# Shaping an antibody interface on a DtxR-type domain

The starting design was an antibody Fv set against an HTH dtxR-type domain-containing protein from Nitrososphaerota, with loops from both chains spread over the target's helices, strands and loops. All structures here were modeled, so every effect on binding is a prediction and not a measurement.

Target sequence: MDILKEEALFVGTAEAEHVEMYLKAIWHIRERGEDVKISTIAKMLNIRKPSVFQMLKKLNAKDLVEYNKAGVTLTEEGEKIGSSMMRNSRLLGNLDG

Starting heavy and light chains: VH: QVQLVQSGAEVKKPGASVKVSCKASGYTFTDYWMHWVRQAPGQRLEWMGDIDPDFVLIGYNQKFKGRVTITRDTSASTAYMELSSLRSEDTAVYYCARQEHLAAGSWGQGTLVTVSS VL: DIVMTQSPLSLPVTPGEPASISCRSRQSLVYDPGKYALAWYLQKPGQSPQLLIYKVSNRASGVPDRFSGSGSGTDFTLKISRVEAEDVGVYYCFQLVNKESTFGGGTKLEIK

Modelled complex:
């Protein structure tokens, strides 16, 4: 509990936005029918490859993604969060429209 | 043109080690996983391991784990596979192959390693 | 590791006739929803293996259209619509879905 609260204080909304940013990028590349490579994520997000790799390690530690020779893939939990995240994005757009 | 040029044939005694090199050209070495595959005379292809040369992520076939070490030198665009504690059963042609399209797409010419008393 | 079983082990074929080679995996080769990482290779006598088909059904550059691949899940097939003398060699299926990649045992295609 203390670790979670301390992380929320120092990385709170910014960390959640980074997680969302990466999951959205992975989802979009996959929707385009492309293999999800570190270089593609880096180009899409305008971020250097080492930084993408470090974030993928954090996402893997959270059981959201895997990175291996098959590329970057979503775990079962990553699929759940990604699908919910994309549904909410589209719902909010419809409500505004 | 993608080229993978491997080191020359080697003859070794049982218990020795061998290190096969694979020099890549015609592409950005760090952008592609590299695979190592061997084939004993008259036998099937056998995957040994692979490496992401950018981040040094390495996978090994458990059959060889503990005897196989895969490395690379990015400044030389070269991958290496070292097999230790050689046995006569390790006599084989050893290949490197660049990953493309989730497959081993471009192959080196092969390196014959002969292990004999 | 994912065991890959090919059949037949030996395939004598009359030139001009079709050929079919099966590859069956013990586990699904899915790497992404609806996508499978299954490749086919030909190793001609005395040569390095060459990629024929990647991702189940995509022909590699320079591979004649008489070669086609199909399948899903755990069951995959390579077909040659009309076998030619240059097609002689050993055919392998290959997967890299999980940490340990594996080849099938091979199918030797011969002209009879």
């Amino acid at each position: 509990m203390d670790i979670l609260k301390e992380e929320a204080l120092f990385v709170g909304t910014a960390e959640a936005e980074h997680v969302e940013m990466y999951l959205k990028a992975i989802w979009h590349i996959r929707e385009r029918g492309e293999d999800v490579k570190i270089s593609t994520i880096a180009k899409m997000l305008n971020i250097r490859k080492p930084s993408v790799f470090q974030m993928l390690k954090k996402l893997n530690a959270k059981d959201l993604v895997e990175y291996n020779k098959a590329g970057v893939t979503l775990t079962e939990e990553g699929e759940k969060i990604g699908s919910s995240m994309m549904r909410n994005s589209r719902l909010l757009g419809n409500l505004d429209g | 043109q993608v080229q993978l040029v491997q080191s020359g044939a080697e003859v070794k005694k049982p218990g020795a080690s061998v290190k096969v090199s694979c020099k890549a050209s015609g592409y950005t070495f760090t952008d592609y996983w590299m695979h190592w595959v061997r084939q004993a005379p008259g036998q099937r292809l056998e995957w040994m391991g692979d490496i992401d040369p950018d981040f040094v992520l390495i996978g090994y076939n458990q059959k060889f784990k503990g005897r196989v070490t895969i490395t690379r030198d990015t400044s030389a665009s070269t991958a290496y596979m070292e097999l230790s504690s050689l046995r006569s059963e390790d006599t084989a042609v050893y290949y490197c192959a660049r990953q493309e399209h989730l497959a081993a797409g471009s192959w080196g010419q092969g390196t014959l390693v002969t292990v004999s008393s | 590791d994912i065991v890959m079983t090919q059949s037949p082990l030996s395939l004598p074929v009359t030139p001009g006739e079709p050929a079919s080679i099966s590859c069956r995996s013990r586990q699904s080769l899915v790497y992404d929803p609806g996508k499978y990482a299954l490749a086919w290779y030909l190793q001609k006598p005395g040569q390095s293996p060459q990629l024929l088909i990647y991702k189940v059904s995509n022909r590699a550059s320079g591979v004649p259209d008489r070669f086609s691949g199909s399948g899903s899940g755990t069951d995959f097939t390579l077909k040659i619509s009309r076998v030619e003398a240059e097609d002689v060699g050993v055919y392998y299926c290959f997967q890299l879905v999980n940490k340990e990649s594996t080849f099938g045992g091979g199918t030797k295609l011969e002209i009879k």

Numbering runs sequentially along each chain, not by an antibody scheme. Target K69 sat among heavy W33, D50 and Q99 and light L96, K99 and S101. Heavy D31 and D54 formed salt bridges with target K49, while heavy F55 lay against target I38, K49, P50 and F53. Toward the edge, light D32 paired with target R30 and light K55 with target D35.

Each candidate was built on the template, meaning the best design so far, and compared with it.

## Around target K69

Heavy D50R + light L96I was predicted to destabilize the complex severely. Heavy D50 had formed a salt bridge with target K69, and light L96 had rested against the same lysine. The candidate could not be placed reliably, but replacing the lysine's acidic partner with a positive charge was a plausible cause.

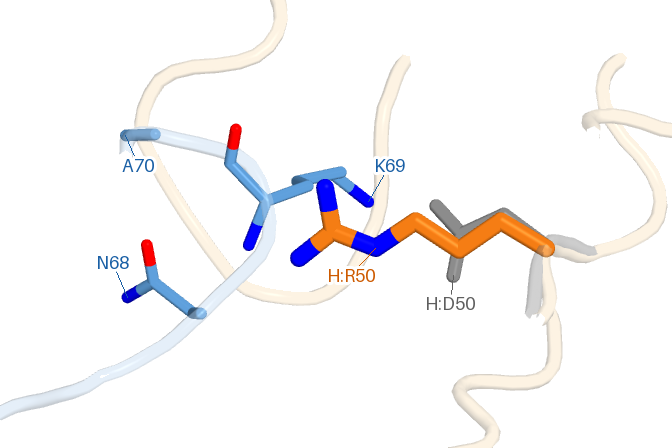
Heavy D50R near target N68, K69 and A70, with the variant laid onto the earlier pose, the old side chain gray, the new one orange and target residues blue. These views use one predicted model apiece and draw its polar contacts as dashes; the text goes by what most predictions agree on, which may be fewer bonds.

With light P33Q + S101K, computed binding went down sharply. Light P33 had only grazed target R30 and E79, whereas light S101 had hydrogen-bonded to target K69. No dependable pose emerged, though one lysine beside another would be expected to repel it.

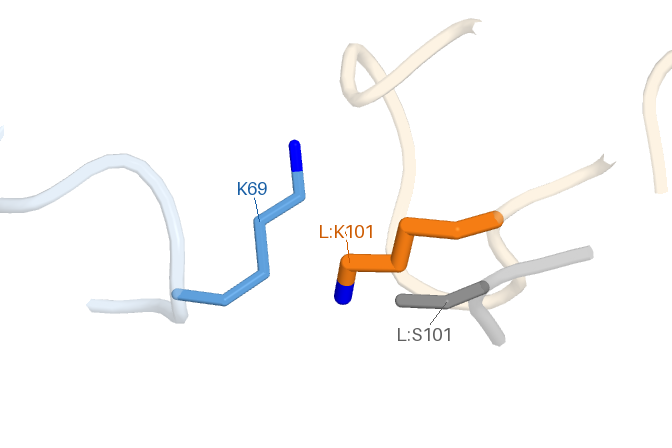
Light S101K beside target K69.

## The aromatic contacts

Heavy D54E + heavy F55L + light L96M was disfavored by the calculation. Heavy E54 kept the salt bridge to target K49, and light M96 still touched target K69. Heavy L55, however, retained only target F53 from the ring's patch, and heavy W33 lost target N68. Leucine probably covered too little of this surface.

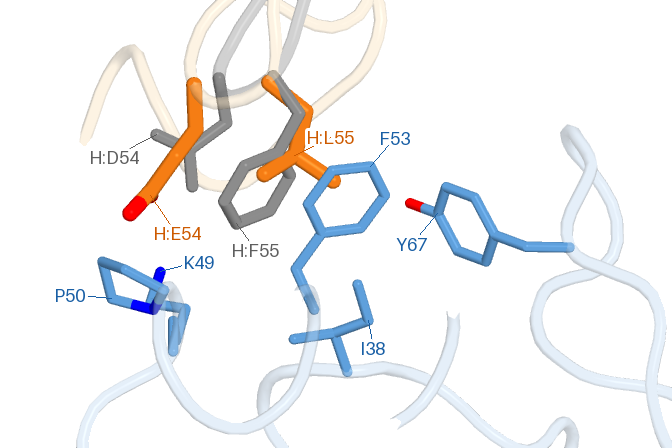
Heavy F55L and D54E with target I38, K49, P50, F53 and Y67.

Heavy W33Y + light E100R left computed binding about level, and the template stayed. Tyrosine kept the contact with target K69 but gave up N68. Light position 100 only brushed target K69 with either charge.

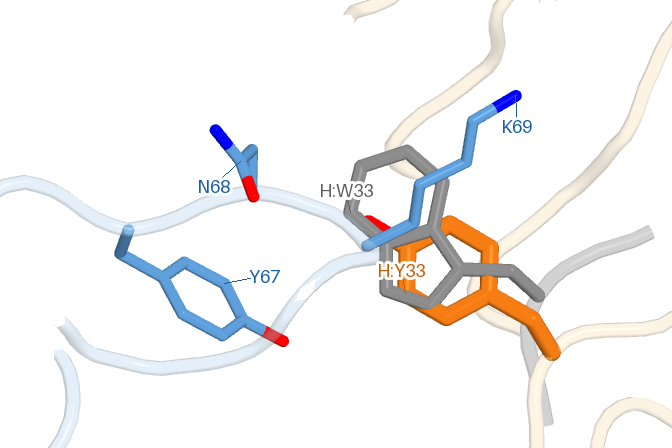
Heavy W33Y against target Y67, N68 and K69.

## The rim near target R30 and D35

Light D32R + N98D was expected to enhance affinity and became the template. Light R32 gave up the salt bridge to target R30 and lay against it despite their like charges, but it hydrogen-bonded to the target E34 backbone and removed an acid from beside target E79. Light D98, like the asparagine, scarcely reached target K69. Heavy W33 gained a hydrogen bond to target Y67, and heavy D52 settled against that ring, so the benefit may have come partly from a shift in seating.

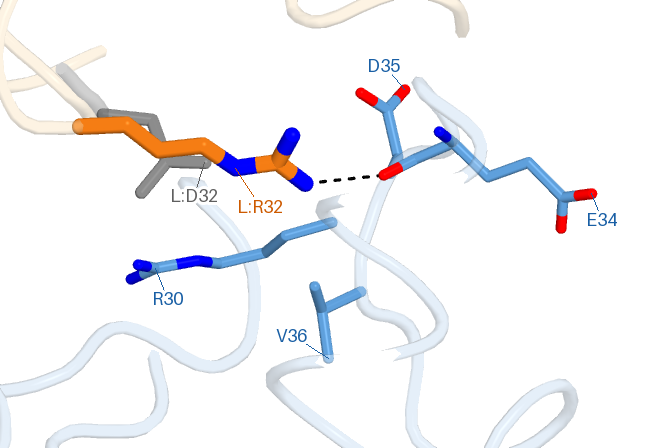
Light D32R near target R30, E34, D35 and V36.

Computed binding went up again with heavy E100D + G105A, and both changes were carried forward. Neither original residue had held a steady contact. Heavy A105 made none either, and heavy D100 sat near the like charge of target D35. The contacts did not explain the gain, although alanine may have steadied CDR-H3.

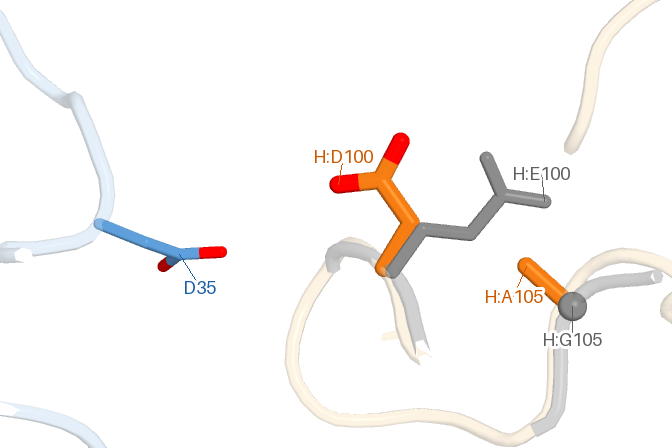
Heavy E100D and G105A, with target D35.

## The heavy-chain core and its charged neighbors

The calculation strongly disfavored heavy W33Q + F55M. The tryptophan had spanned target Y67, N68 and K69, and the phenylalanine had covered the patch around target F53. The new arrangement was too uncertain to read, but flexible side chains probably substituted poorly for these broad rings.

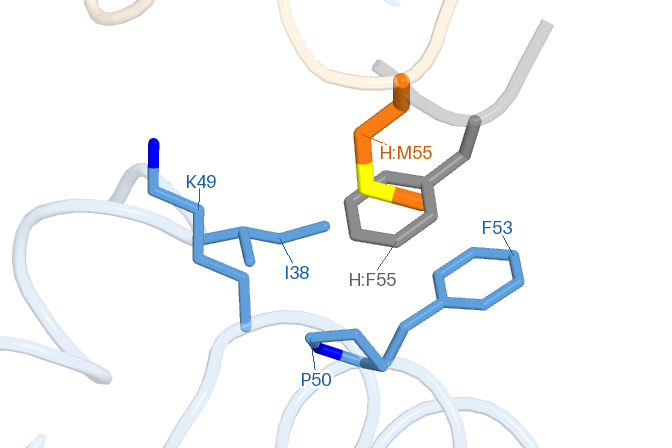
Heavy F55M with target I38, K49, P50 and F53.

Heavy F55I + light K55E was expected to reduce affinity greatly. Heavy I55 touched target F53 and Y67 but left I38, K49 and P50. Light E55 turned a salt bridge with target D35 into a meeting of two acids. Light R32 picked up a bridge to that aspartate, apparently without compensating.

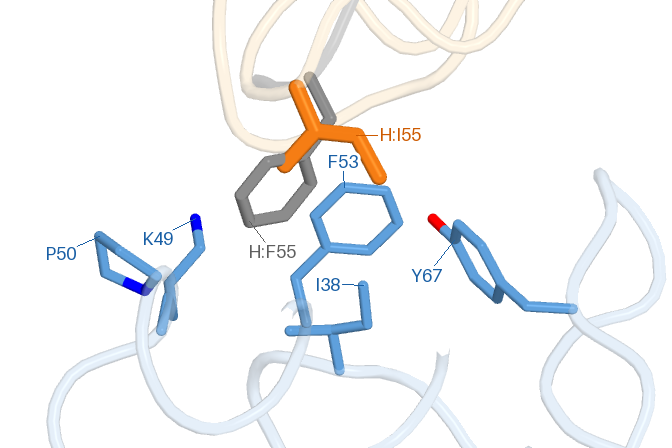
Heavy F55I among target I38, K49, P50, F53 and Y67.

A large drop in computed binding followed heavy D50K + light S101G. Both original side chains had bonded to target K69. The model was unsure of the pose, but lysine would bring repulsion, and glycine has no hydroxyl to accept a hydrogen bond.

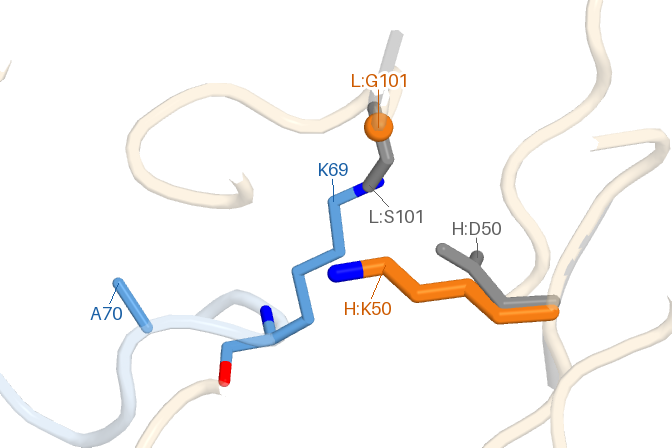
Heavy D50K and light S101G near target K69 and A70, with the variant laid onto the earlier pose.

Heavy D50E + heavy L102K + light K55H was predicted to destabilize the complex substantially. Heavy E50 preserved the salt bridge to target K69, and heavy H35 joined that contact. However, heavy K102 lost the leucine's hold on target A70, light H55 no longer paired with target D35, and heavy F55 slipped off target P50. These losses offered a likelier explanation than the longer acid, which was not tested alone.

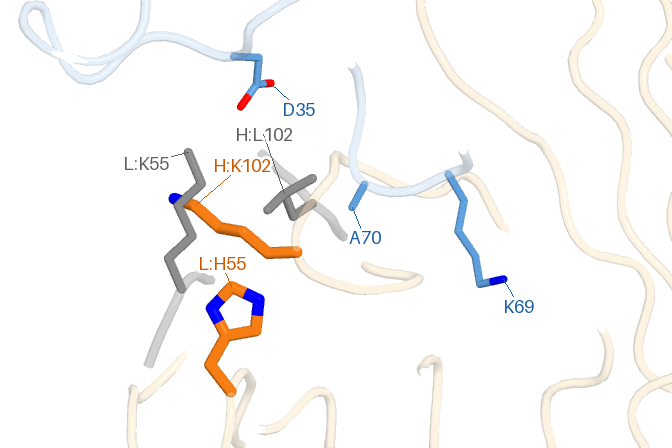
Heavy L102K and light K55H with target D35, K69 and A70.

## Facing target Y67 and K49

For heavy W33Y + D52E, computed binding went down. Both original residues had hydrogen-bonded to target Y67 and lain against it. Heavy Y33 kept only target K69, and heavy E52 found no steady partner. The tyrosine swap had been tolerated in an earlier pair, but tryptophan then had no bond to target Y67 to lose.

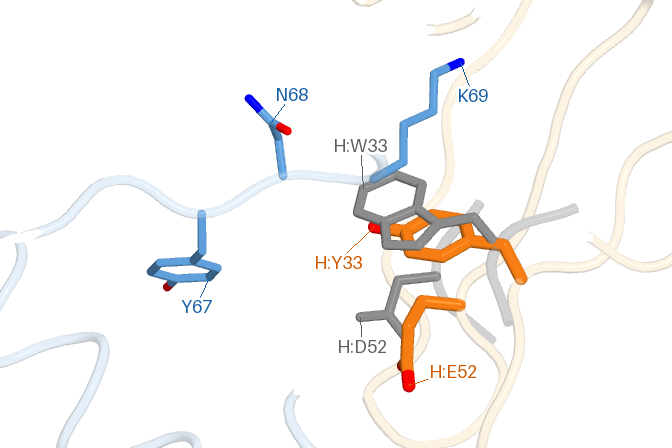
Heavy W33Y and D52E beside target Y67, N68 and K69.

Heavy F55I + light D98G was expected to reduce affinity. Isoleucine again reached only target F53 and Y67, and heavy L57 lost target F53. Light position 98 remained marginal. This drop was smaller than when heavy F55I accompanied light K55E, suggesting that the charge reversal had carried its own cost.

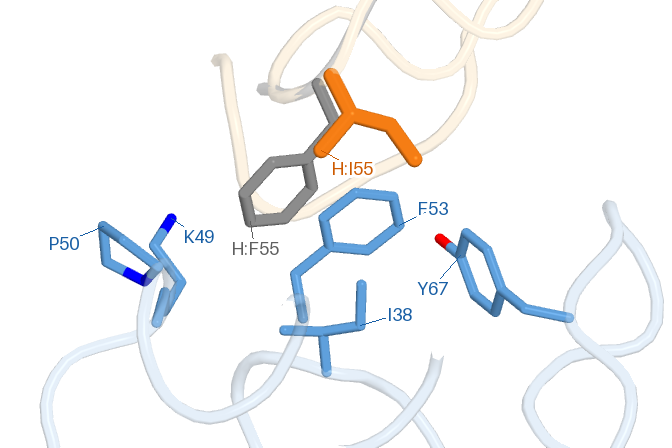
Heavy F55I with target I38, K49, P50, F53 and Y67.

Heavy D31Y + H101Y was heavily disfavored by the calculation. Heavy Y31 leaned on target K49 but could not replace the salt bridge, and it lost target S39. Heavy Y101 no longer made the histidine's backbone hydrogen bond with target D35. Added bulk seemed a poor exchange for these polar links.

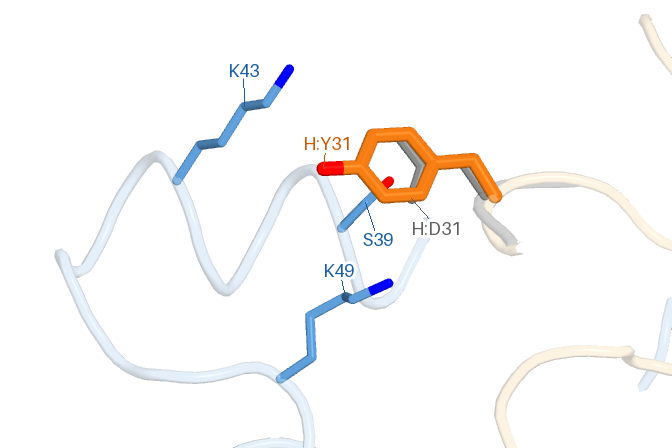
Heavy D31Y near target S39, K43 and K49.

With heavy D52N + F55L, computed binding fell steeply. Heavy N52 preserved the aspartate's contacts with target Y67, but heavy L55 left target I38, K49 and P50, and heavy W33 disengaged from target Y67. Losing the phenyl ring again looked costly, though the missing charge may have contributed.

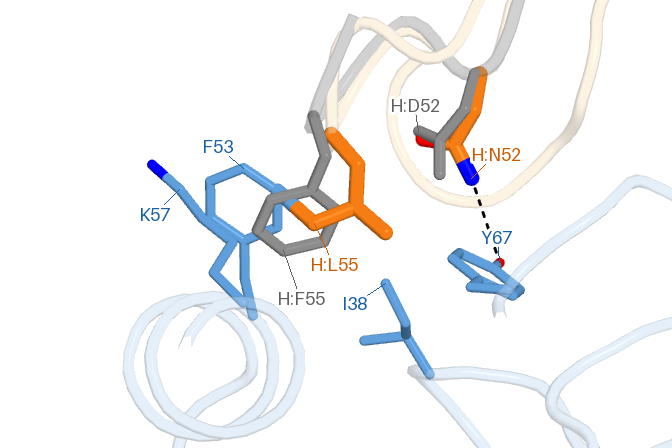
Heavy F55L and D52N with target I38, F53, K57 and Y67, the old binder laid onto the new pose.

Heavy W33Y + light P33N + light K99T was expected to reduce affinity by a wide margin. Heavy Y33 again lost target Y67 and N68, and light N33 lost the proline's contact with target E79. Light T99 kept the bond to target K69, as suited a link made through the backbone. No single change could be assigned the loss.

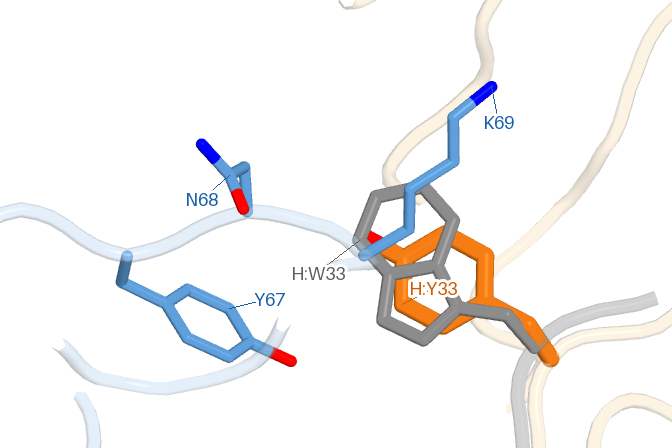
Heavy W33Y with target Y67, N68 and K69.

## CDR-L1 and the heavy loops

Heavy D54E + light K35Y + light Y36N was predicted to stabilize the complex and became the template. Light K35 had made no steady contact, whereas tyrosine hydrogen-bonded to the target V72 backbone and lay against target T73. Heavy E54 kept its salt bridge while adding side-chain contact with target K49. Light position 36 stayed clear of the target, and light R32 released target E34. The new strand contact was a plausible source of the gain, though it was not isolated.

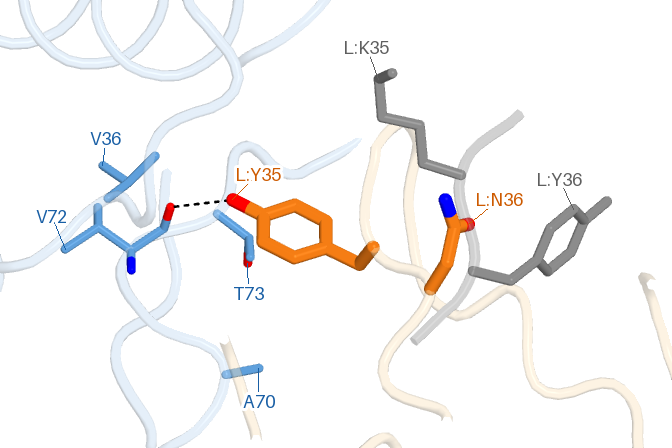
Light K35Y and Y36N near target V36, A70, V72 and T73, with the old binder laid onto the new pose.

Heavy D52G + D100L sent computed binding far down. Glycine removed the side chain that had hydrogen-bonded to target Y67, and leucine replaced the acid near target D35. Any relief of repulsion was apparently insufficient, but no trustworthy pose was available to show why.

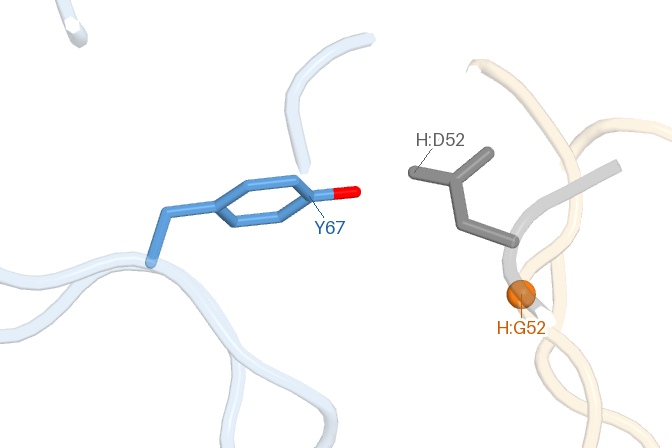
Heavy D52G beside target Y67.

Heavy E54D + heavy L102P + light R32S was strongly disfavored by the calculation. In this template, light R32 had formed a salt bridge with target E66, hydrogen-bonded to target T73 and the L74 backbone, and stretched along T73 through T75. Serine offered only a hydrogen bond to target R30. Heavy P102 lost target A70, while heavy D54 still bridged target K49. The links from heavy Y32 to target K37 and from light K55 to target D35 also vanished, suggesting a broad loosening.

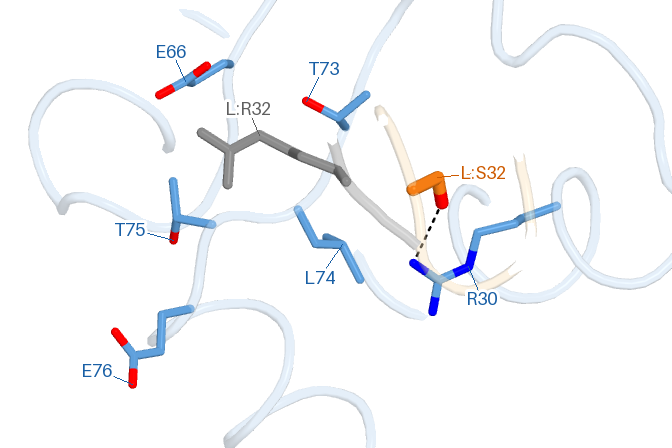
Light R32S with target R30, E66, T73, L74, T75 and E76.

## What this target wants

The best design carried heavy D54E + E100D + G105A and light D32R + K35Y + Y36N + N98D. It was predicted to bind far better than the start, with a confidently modeled interface.

Final heavy and light chains: VH: QVQLVQSGAEVKKPGASVKVSCKASGYTFTDYWMHWVRQAPGQRLEWMGDIDPEFVLIGYNQKFKGRVTITRDTSASTAYMELSSLRSEDTAVYYCARQDHLAAASWGQGTLVTVSS VL: DIVMTQSPLSLPVTPGEPASISCRSRQSLVYRPGYNALAWYLQKPGQSPQLLIYKVSNRASGVPDRFSGSGSGTDFTLKISRVEAEDVGVYYCFQLVDKESTFGGGTKLEIK

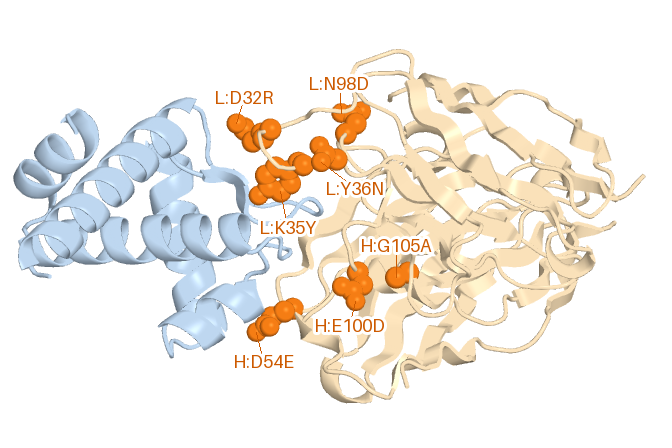
The whole final complex, with the target pale blue, the binder pale orange and side chains that differ from the start as orange spheres.

The predictions favored acids facing the target's lysines: heavy D50 at target K69, supported by the hydroxyl of light S101, and heavy D31 with an acid at heavy 54 at target K49. They favored broad rings in the core, with heavy F55 on the patch around target F53 and heavy W33 across target Y67 to K69. Heavy D52 supplied a short polar partner for target Y67, and heavy L102 a hydrophobic one for target A70.

At the rim, the calculations preferred light K55 and heavy H101 facing target D35, the long basic light R32 reaching target E66, and light Y35 along the strand at target V72 and T73.

They disfavored designs with a positive charge at heavy 50 or light 101, a non-aromatic residue at heavy 55, or no salt bridge from light 55. Because the changes came in groups, these preferences remain inferences, best supported where the same pattern recurred with different partners.